The target is a CRM domain-containing protein from Gammaproteobacteria.

Target sequence: MALEDRQKRALKAQAHALKPVVIIGHKGLHPNLIDEIRSALDHHELIKVKVPGGKDTMMQMIEEILTATGAELIQRIGGIATIYLQNPKRNRADQT

Starting minibinder sequence: GAEEAADEFVDIIFQHFDPEYMDKGNFDPDDFFELADLLYEYLKVKYPGLTKSELARGAKRRLRRSRRYSRRNIRLMIRLLEKEFQ

Backbone model:
């Protein structure tokens, strides 16, 4: 289910305090790195990923990440992509 | 206060526009303007009474001290900061 504009604005506000948890290097986006991104999303839900290259190359790599993980792009500014994937298991625990 | 806000502002700027990113010519001034505006809105809540002028002044001091970036890139960031926060 797509995020509402209000939810997106709240996630953008939360993102400013975050440090990048995944850095994509010169070797690019390989399967092990996708697994790292999935694990980080499972743990944190909202993460920053440092993505190499120019805007067009970066957007292609981001699209590949979103397709592979099911995450939603919250924003991309400079070399940082902020992505979100809700973890129902984590949210259920927070509700107890 | 204003000095802590400026340090946080520049730290986040450095995160999004690291030296390698800047040196490869990937820099888009619109990305800088967008981040600067978002950070001011964030920091003015965290630091009540913070003005754009105070933030810009502190941020420029921090940028000038940096040895991570070329002088050309530092001058570029300062110029854009002045343009956006004036």
């Amino acid at each position: 289910m797509a995020l509402e504009d209000r939810q997106k604005r709240a996630l953008k506000a939360q993102a400013h305090a975050l440090k990048p948890v995944v850095i994509i290097g010169h070797k690019g986006l390989h399967p092990n790195l996708i697994d790292e991104i999935r694990s980080a999303l499972d743990h944190h839900e909202l993460i920053k990923v440092k993505v190499p290259g120019g805007k067009d190359t970066m957007m292609q790599m981001i699209e590949e990440i979103l397709t592979a993980t099911g995450a939603e792009l919250i924003q991309r500014i400079g070399g940082i992509a902020t992505i979100y994937l809700q973890n129902p298991k984590r949210n259920r625990a927070d509700q107890t | 206060g204003a000095e802590e806000a400026a340090d946080e502002f520049v730290d986040i700027i450095f995160q999004h526009f690291d030296p390698e990113y800047m040196d490869k010519g990937n820099f888009d001034p619109d990305d800088f303007f967008e981040l600067a505006d978002l950070l001011y809105e964030y920091l003015k809540v965290k630091y009540p009474g913070l003005t754009k002028s105070e933030l810009a002044r502190g941020a420029k001091r921090r940028l000038r001290r940096s040895r991570r970036y070329s002088r050309r890139n530092i001058r570029l960031m300062i110029r854009l900061l002045e343009k956006e926060f004036q």

All structures and binding outcomes described here are computed predictions, not measurements.

## Trial 1

Binder Y21 rests on target M58, G78 and G79, while binder N26 hydrogen-bonds to the target's G53 backbone. What does Y21F+N26Y do?

Prediction: It outperforms the starting design in silico and becomes the reference, the best design so far, on which new mutations are made. F21 keeps target G78 and G79, and Y26 lies on target G53 and G54. Flat rings may suit the backbone that glycines leave exposed.

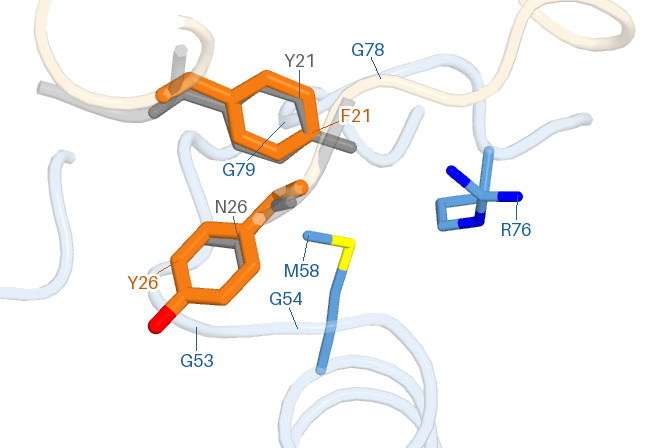
Y21F+N26Y near target G53, G54, G78 and G79, with old side chains gray, new ones orange and target residues blue. In every panel, a dashed line is a polar contact in that particular model; the discussion ignores those that don't recur across predictions.

## Trial 2

Binder D31 forms a salt bridge with target R76 and a hydrogen bond to the G78 backbone. Binder L38 grazes target H16, Q75 and I77. How does D31E+L38D fare?

Prediction: It ranks far worse, with no reliable binding pose to show which mutation is responsible.

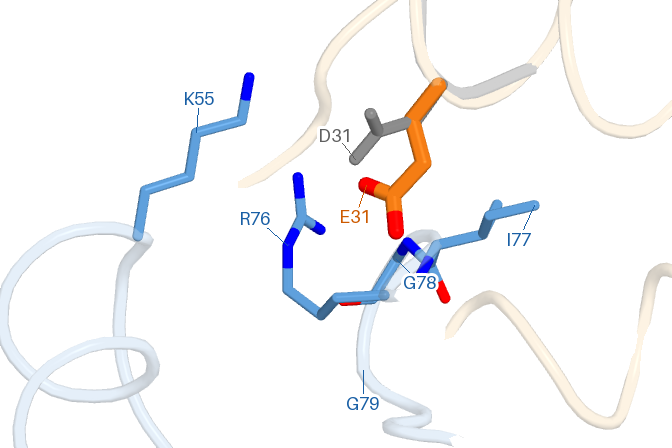
D31E laid onto the earlier pose, near target R76 and G78.

## Trial 3

Binder E20 has no lasting target contact. What if it changes alongside the same pair, in E20D+D31E+L38D?

Prediction: This too ranks far below the reference and cannot be placed confidently. Adding E20D does not rescue the pair.

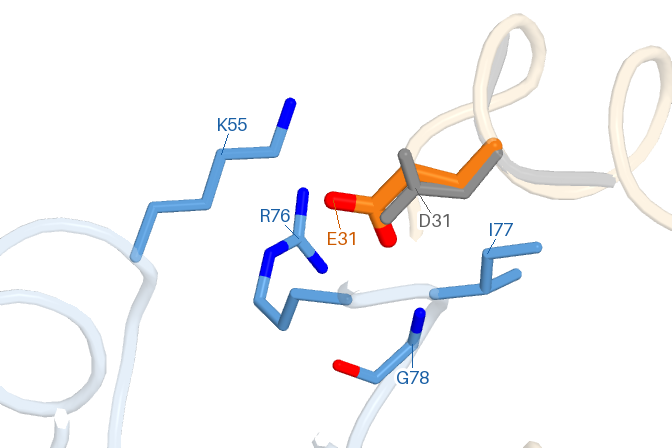
D31E overlaid on the earlier pose, beside target R76 and I77.

## Trial 4

Binder H16 hydrogen-bonds to the target backbone at I77 and G79 and touches I80. Binder D31 pairs with target R76. What follows from H16V+D31K?

Prediction: The variant underperforms heavily in silico, and its pose is uncertain. Valine cannot make a side-chain hydrogen bond, and lysine may repel target R76, so either could contribute.

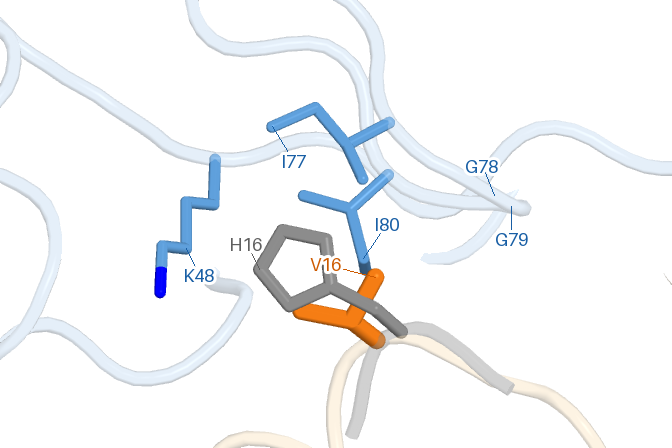
H16V laid onto the earlier pose, near target I77, G79 and I80.

## Trial 5

Binder Y26 covers target G53 and G54, and binder Y42 leans on target H16. How does Y26W+Y42R compare?

Prediction: It ranks worse. W26 additionally reaches target P52 and R42 still meets target H16, so the contacts do not explain the drop.

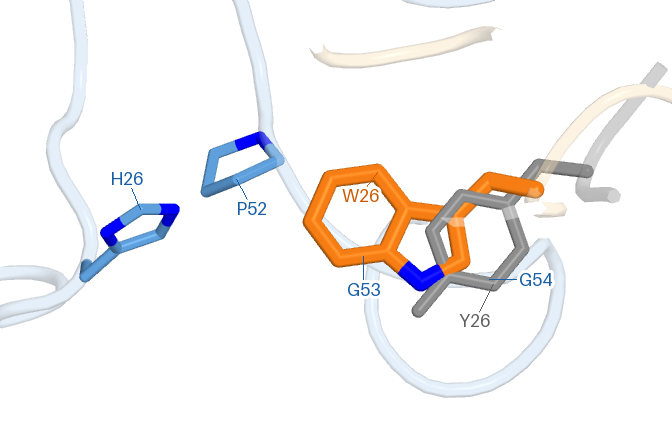
Y26W beside target P52, G53 and G54.

## Trial 6

Binder G1 and F14 make no consistent target contact, and L38 only brushes target H16, Q75 and I77. What does G1S+F14A+L38D do?

Prediction: It ranks better, and all three mutations enter the reference. D38 hydrogen-bonds to target Q75, while S1 and A14 stay off the interface. The polar pairing may help, though L38D also appeared in two poorly ranked variants.

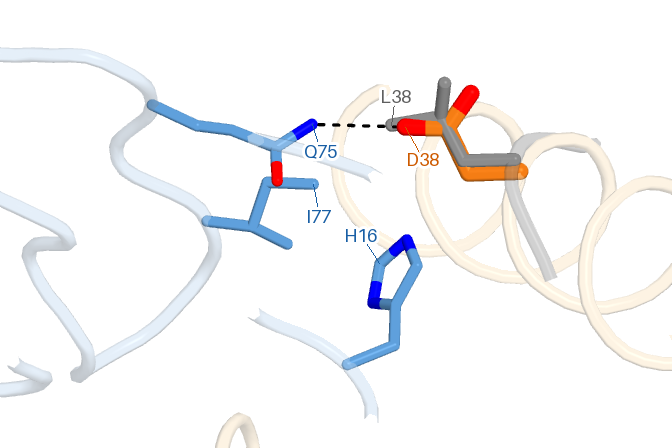
L38D near target H16, Q75 and I77.

## Trial 7

Binder D18 forms a salt bridge with target K50, and binder Y26 sits on target G53 and G54. Where does D18E+Y26F land?

Prediction: It ranks about level, so the reference stays. Both interactions survive, suggesting that either acid can serve and that the tyrosine hydroxyl is dispensable.

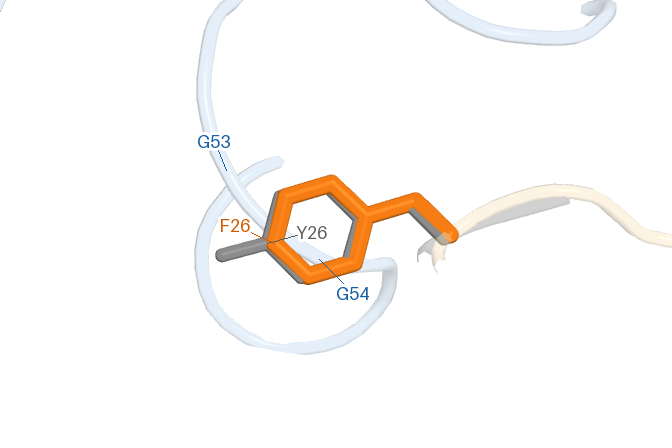
Y26F beside target G53 and G54.

## Trial 8

Binder I12 touches target H16, while binder D31 engages target R76, I77 and G78. What happens with I12F+D31I?

Prediction: The ranking is far worse, and no dependable pose emerges. Isoleucine cannot form the salt bridge, a plausible cost, although the bulkier F12 may also matter.

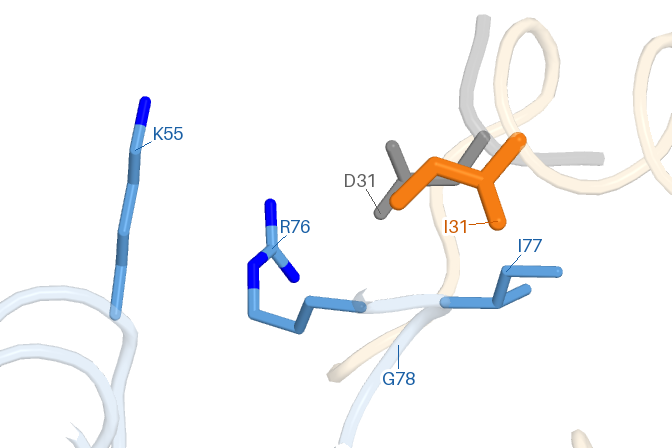
D31I near target R76, I77 and G78.

## Trial 9

The binder's E20 skims target H26, its D31 pairs with target R76, and its Y42 meets target H16. How does E20W+D31E+Y42L fare?

Prediction: It underperforms by a wide margin in silico. With three mutations and an unresolved pose, the cause remains open.

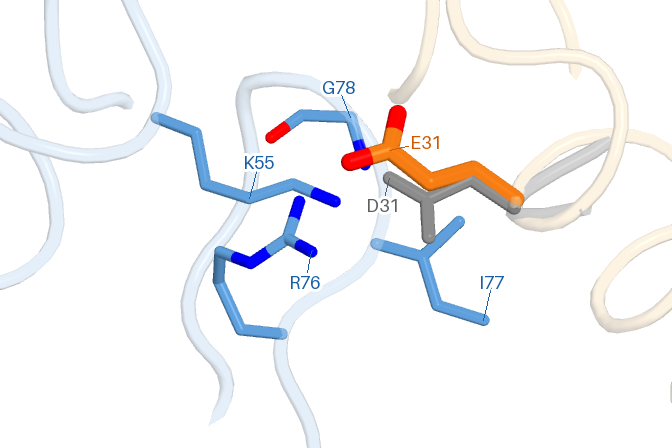
D31E superimposed on the earlier pose, near target R76 and G78.

## Trial 10

Binder Y26 lies against target G53 and G54, while binder A56, in helix 4, has no regular target partner. What does Y26N+A56L change?

Prediction: The ranking hardly moves, and neither mutation is kept. N26 only grazes the glycines, and L56 stays off the interface. A ring at 26 therefore seems optional.

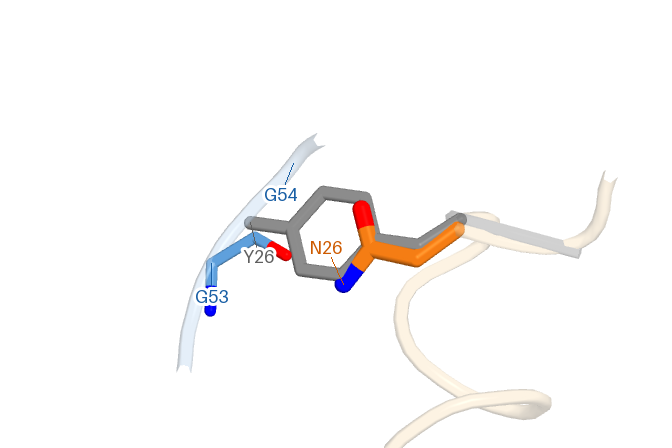
Y26N next to target G53 and G54.

## Trial 11

The binder's loop residue F17 presses on target I77 and G78, and its E20 brushes target H26. What comes of F17V+E20M?

Prediction: It ranks far worse. The pose shifts: V17 loses contact, M20 reaches target G78, and binder H16 loses its hydrogen bonds to target I77 and G79. The F17 ring may help hold this region in place.

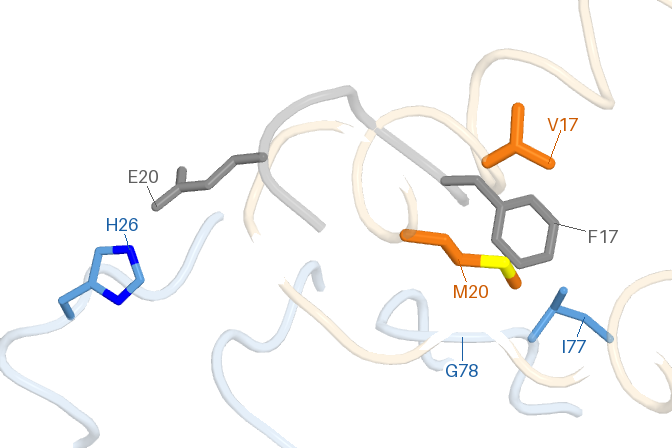
F17V+E20M near target H26, I77 and G78.

## Trial 12

Binder F17 and L35 both rest against target I77. How does F17L+L35N compare?

Prediction: It underperforms sharply in silico. L17 scarcely reaches target G78, N35 only skims target I77, and binder H16 loses its bond to the latter's backbone. Thinner hydrophobic cover around target I77 is a likely cause.

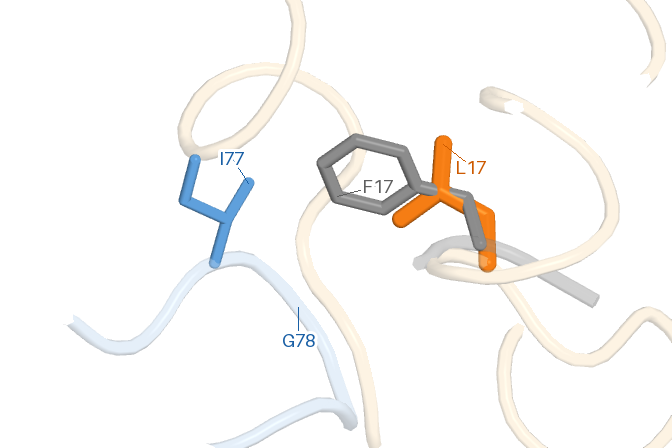
F17L beside target I77 and G78.

## Trial 13

Binder E20 lightly touches target H26, while binder D31 bonds to target R76 and G78 and contacts I77. What does E20D+D31E do?

Prediction: It outperforms the reference in silico and replaces it. E31 keeps the salt bridge and backbone hydrogen bond, and D20 has no stable contact, leaving the gain unexplained. Only G1S+F14A separates this design from that of trial 3, so residues off the interface apparently influence what it tolerates.

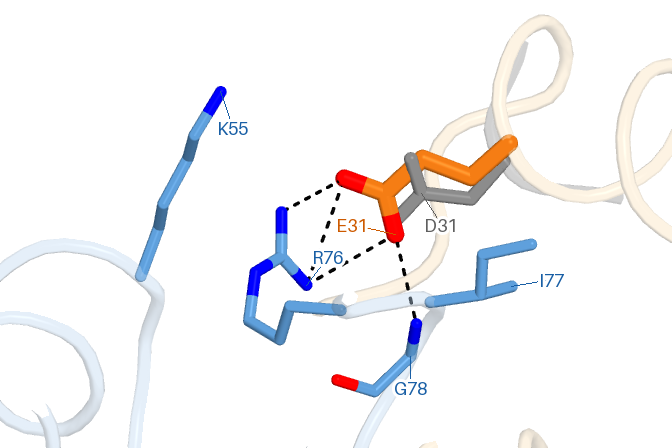
D31E near target R76, I77 and G78.

## Trial 14

Binder Q15 hydrogen-bonds to target K48 and touches P20 and I80. Binder Y42 rests on target H16. What is the effect of Q15L+Y42L?

Prediction: The pair ranks far worse and yields no trustworthy pose. Losing the polar amide, the aromatic ring or both could account for this.

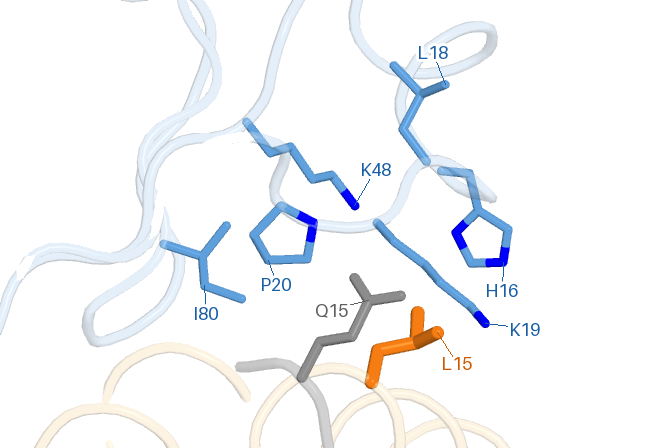
Q15L among target P20, K48 and I80.

## Trial 15

Along binder helix 3, E31 pairs with target R76, L35 meets target I77, and Y42 meets target H16. How does E31Q+L35F+Y42L fare?

Prediction: It underperforms greatly in silico. Q31 hydrogen-bonds to the target backbone at R76 and G78, F35 touches target H16 and I77, and L42 touches target H16 and A17. These contacts may not make up for the lost salt bridge, though no mutation is tested alone.

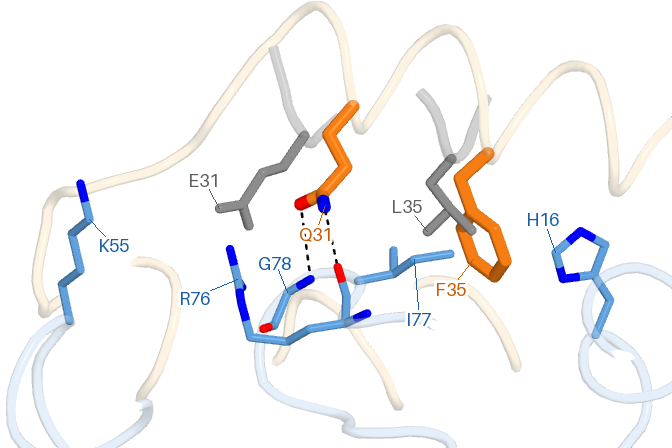
E31Q+L35F near target H16, R76, I77 and G78.

## Trial 16

Binder Y26 covers target G53 and G54, and binder Y42 contacts target H16. Where does Y26T+Y42M land?

Prediction: It ranks far worse, without a credible pose. Since position 26 gave up its ring harmlessly in trial 10, suspicion leans toward Y42M, although threonine may carry its own cost.

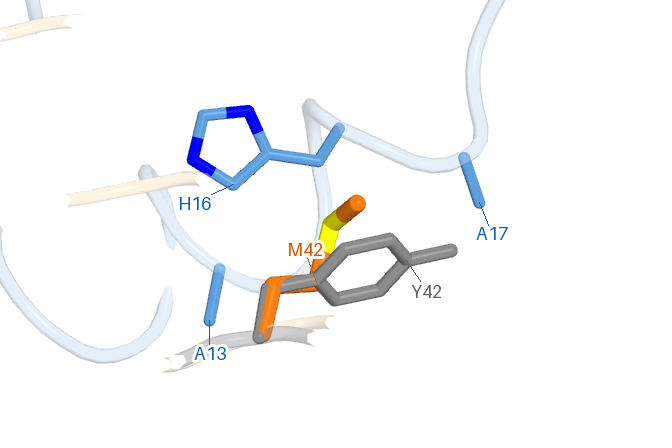
Y42M laid onto the earlier pose, near target A13, H16 and A17.

## Trial 17

Binder I12 sits against target H16, and binder E31 bonds to target R76 and G78. What follows from I12L+E31D?

Prediction: The variant ranks worse. D31 keeps both bonds, while L12 only grazes target H16 and K48. Looser packing at 12 may be the cost, but trial 13 is also consistent with a preference for glutamate at 31.

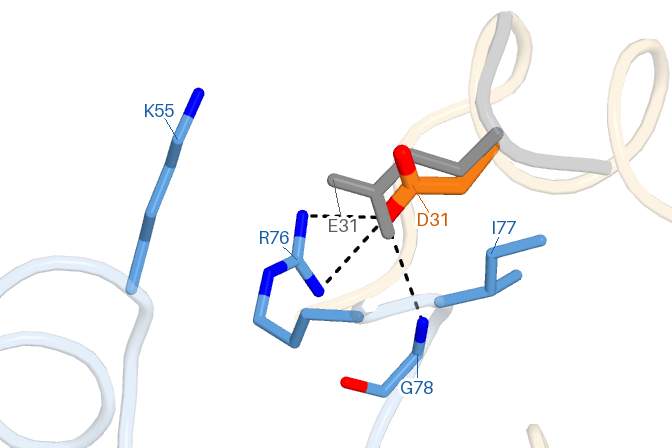
E31D beside target R76, I77 and G78.

## Trial 18

Binder Q15 hydrogen-bonds to target K48, and binder Y42 leans on target H16. What does Q15V+Y42R do?

Prediction: In silico, it underperforms by a long way. V15 still touches target P20 and I80 but loses the K48 bond. R42 contacts target A13 and H16, while binder D38 trades target Q75 for H16. The disrupted hydrogen bonds may explain the fall.

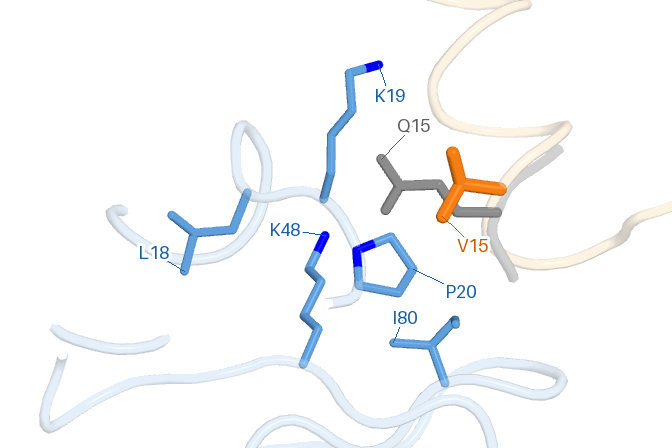
Q15V near target P20, K48 and I80.

## Trial 19

Binder Q15 bonds to target K48, and binder H16 to the target backbone at I77 and G79. How does Q15W+H16Y compare?

Prediction: It ranks far worse. W15 spreads over target L18, K19 and P20, and Y16 bonds to target K48 instead of I77. Binder I12 and Y42 both lose target H16, suggesting that the larger rings disturb neighboring packing.

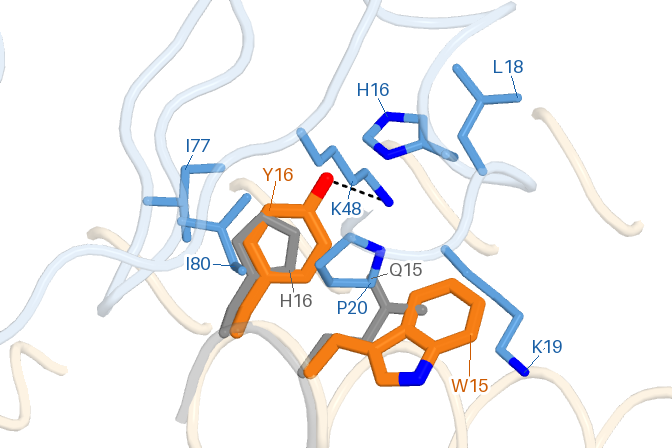
Q15W+H16Y among target L18, P20, K48, I77 and I80.

## What the target wants

The best design is the reference from trial 13. It carries G1S+F14A+E20D+Y21F+N26Y+D31E+L38D, ranks far better than the start and has a confidently predicted interface.

Final sequence: SAEEAADEFVDIIAQHFDPDFMDKGYFDPDEFFELADDLYEYLKVKYPGLTKSELARGAKRRLRRSRRYSRRNIRLMIRLLEKEFQ

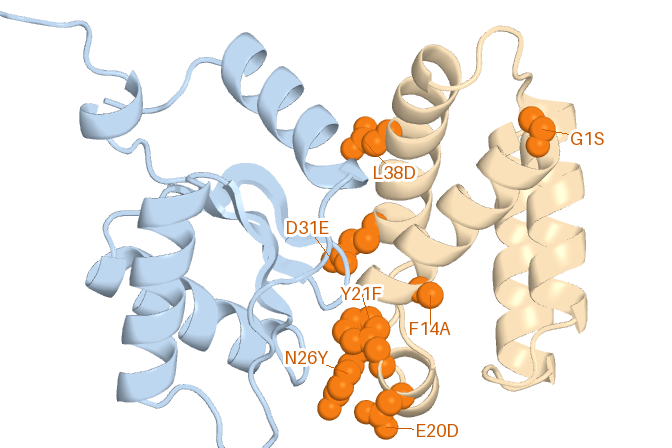
The final complex, with the target pale blue, the binder pale orange and side chains that differ from the start as orange spheres.

The predictions favor a binder that surrounds the target's R76 to I80 stretch. Binder F17, F21 and L35 supply hydrophobic cover, binder H16 bonds to the backbone, and an acid at 31, glutamate in the best design, pairs with target R76. Around this center, the favored binder has Q15 for target K48, either acid at 18 for target K50, and D38 for target Q75, with I12, L39 and Y42 against target H16. Binder position 26 accepts tyrosine, phenylalanine or asparagine.

The predictions argue against removing the negative charge at binder position 31, shrinking F17, or replacing the binder's I12, Q15, H16, L35 or Y42. Each of these changes comes alongside others, so its individual cost is an inference.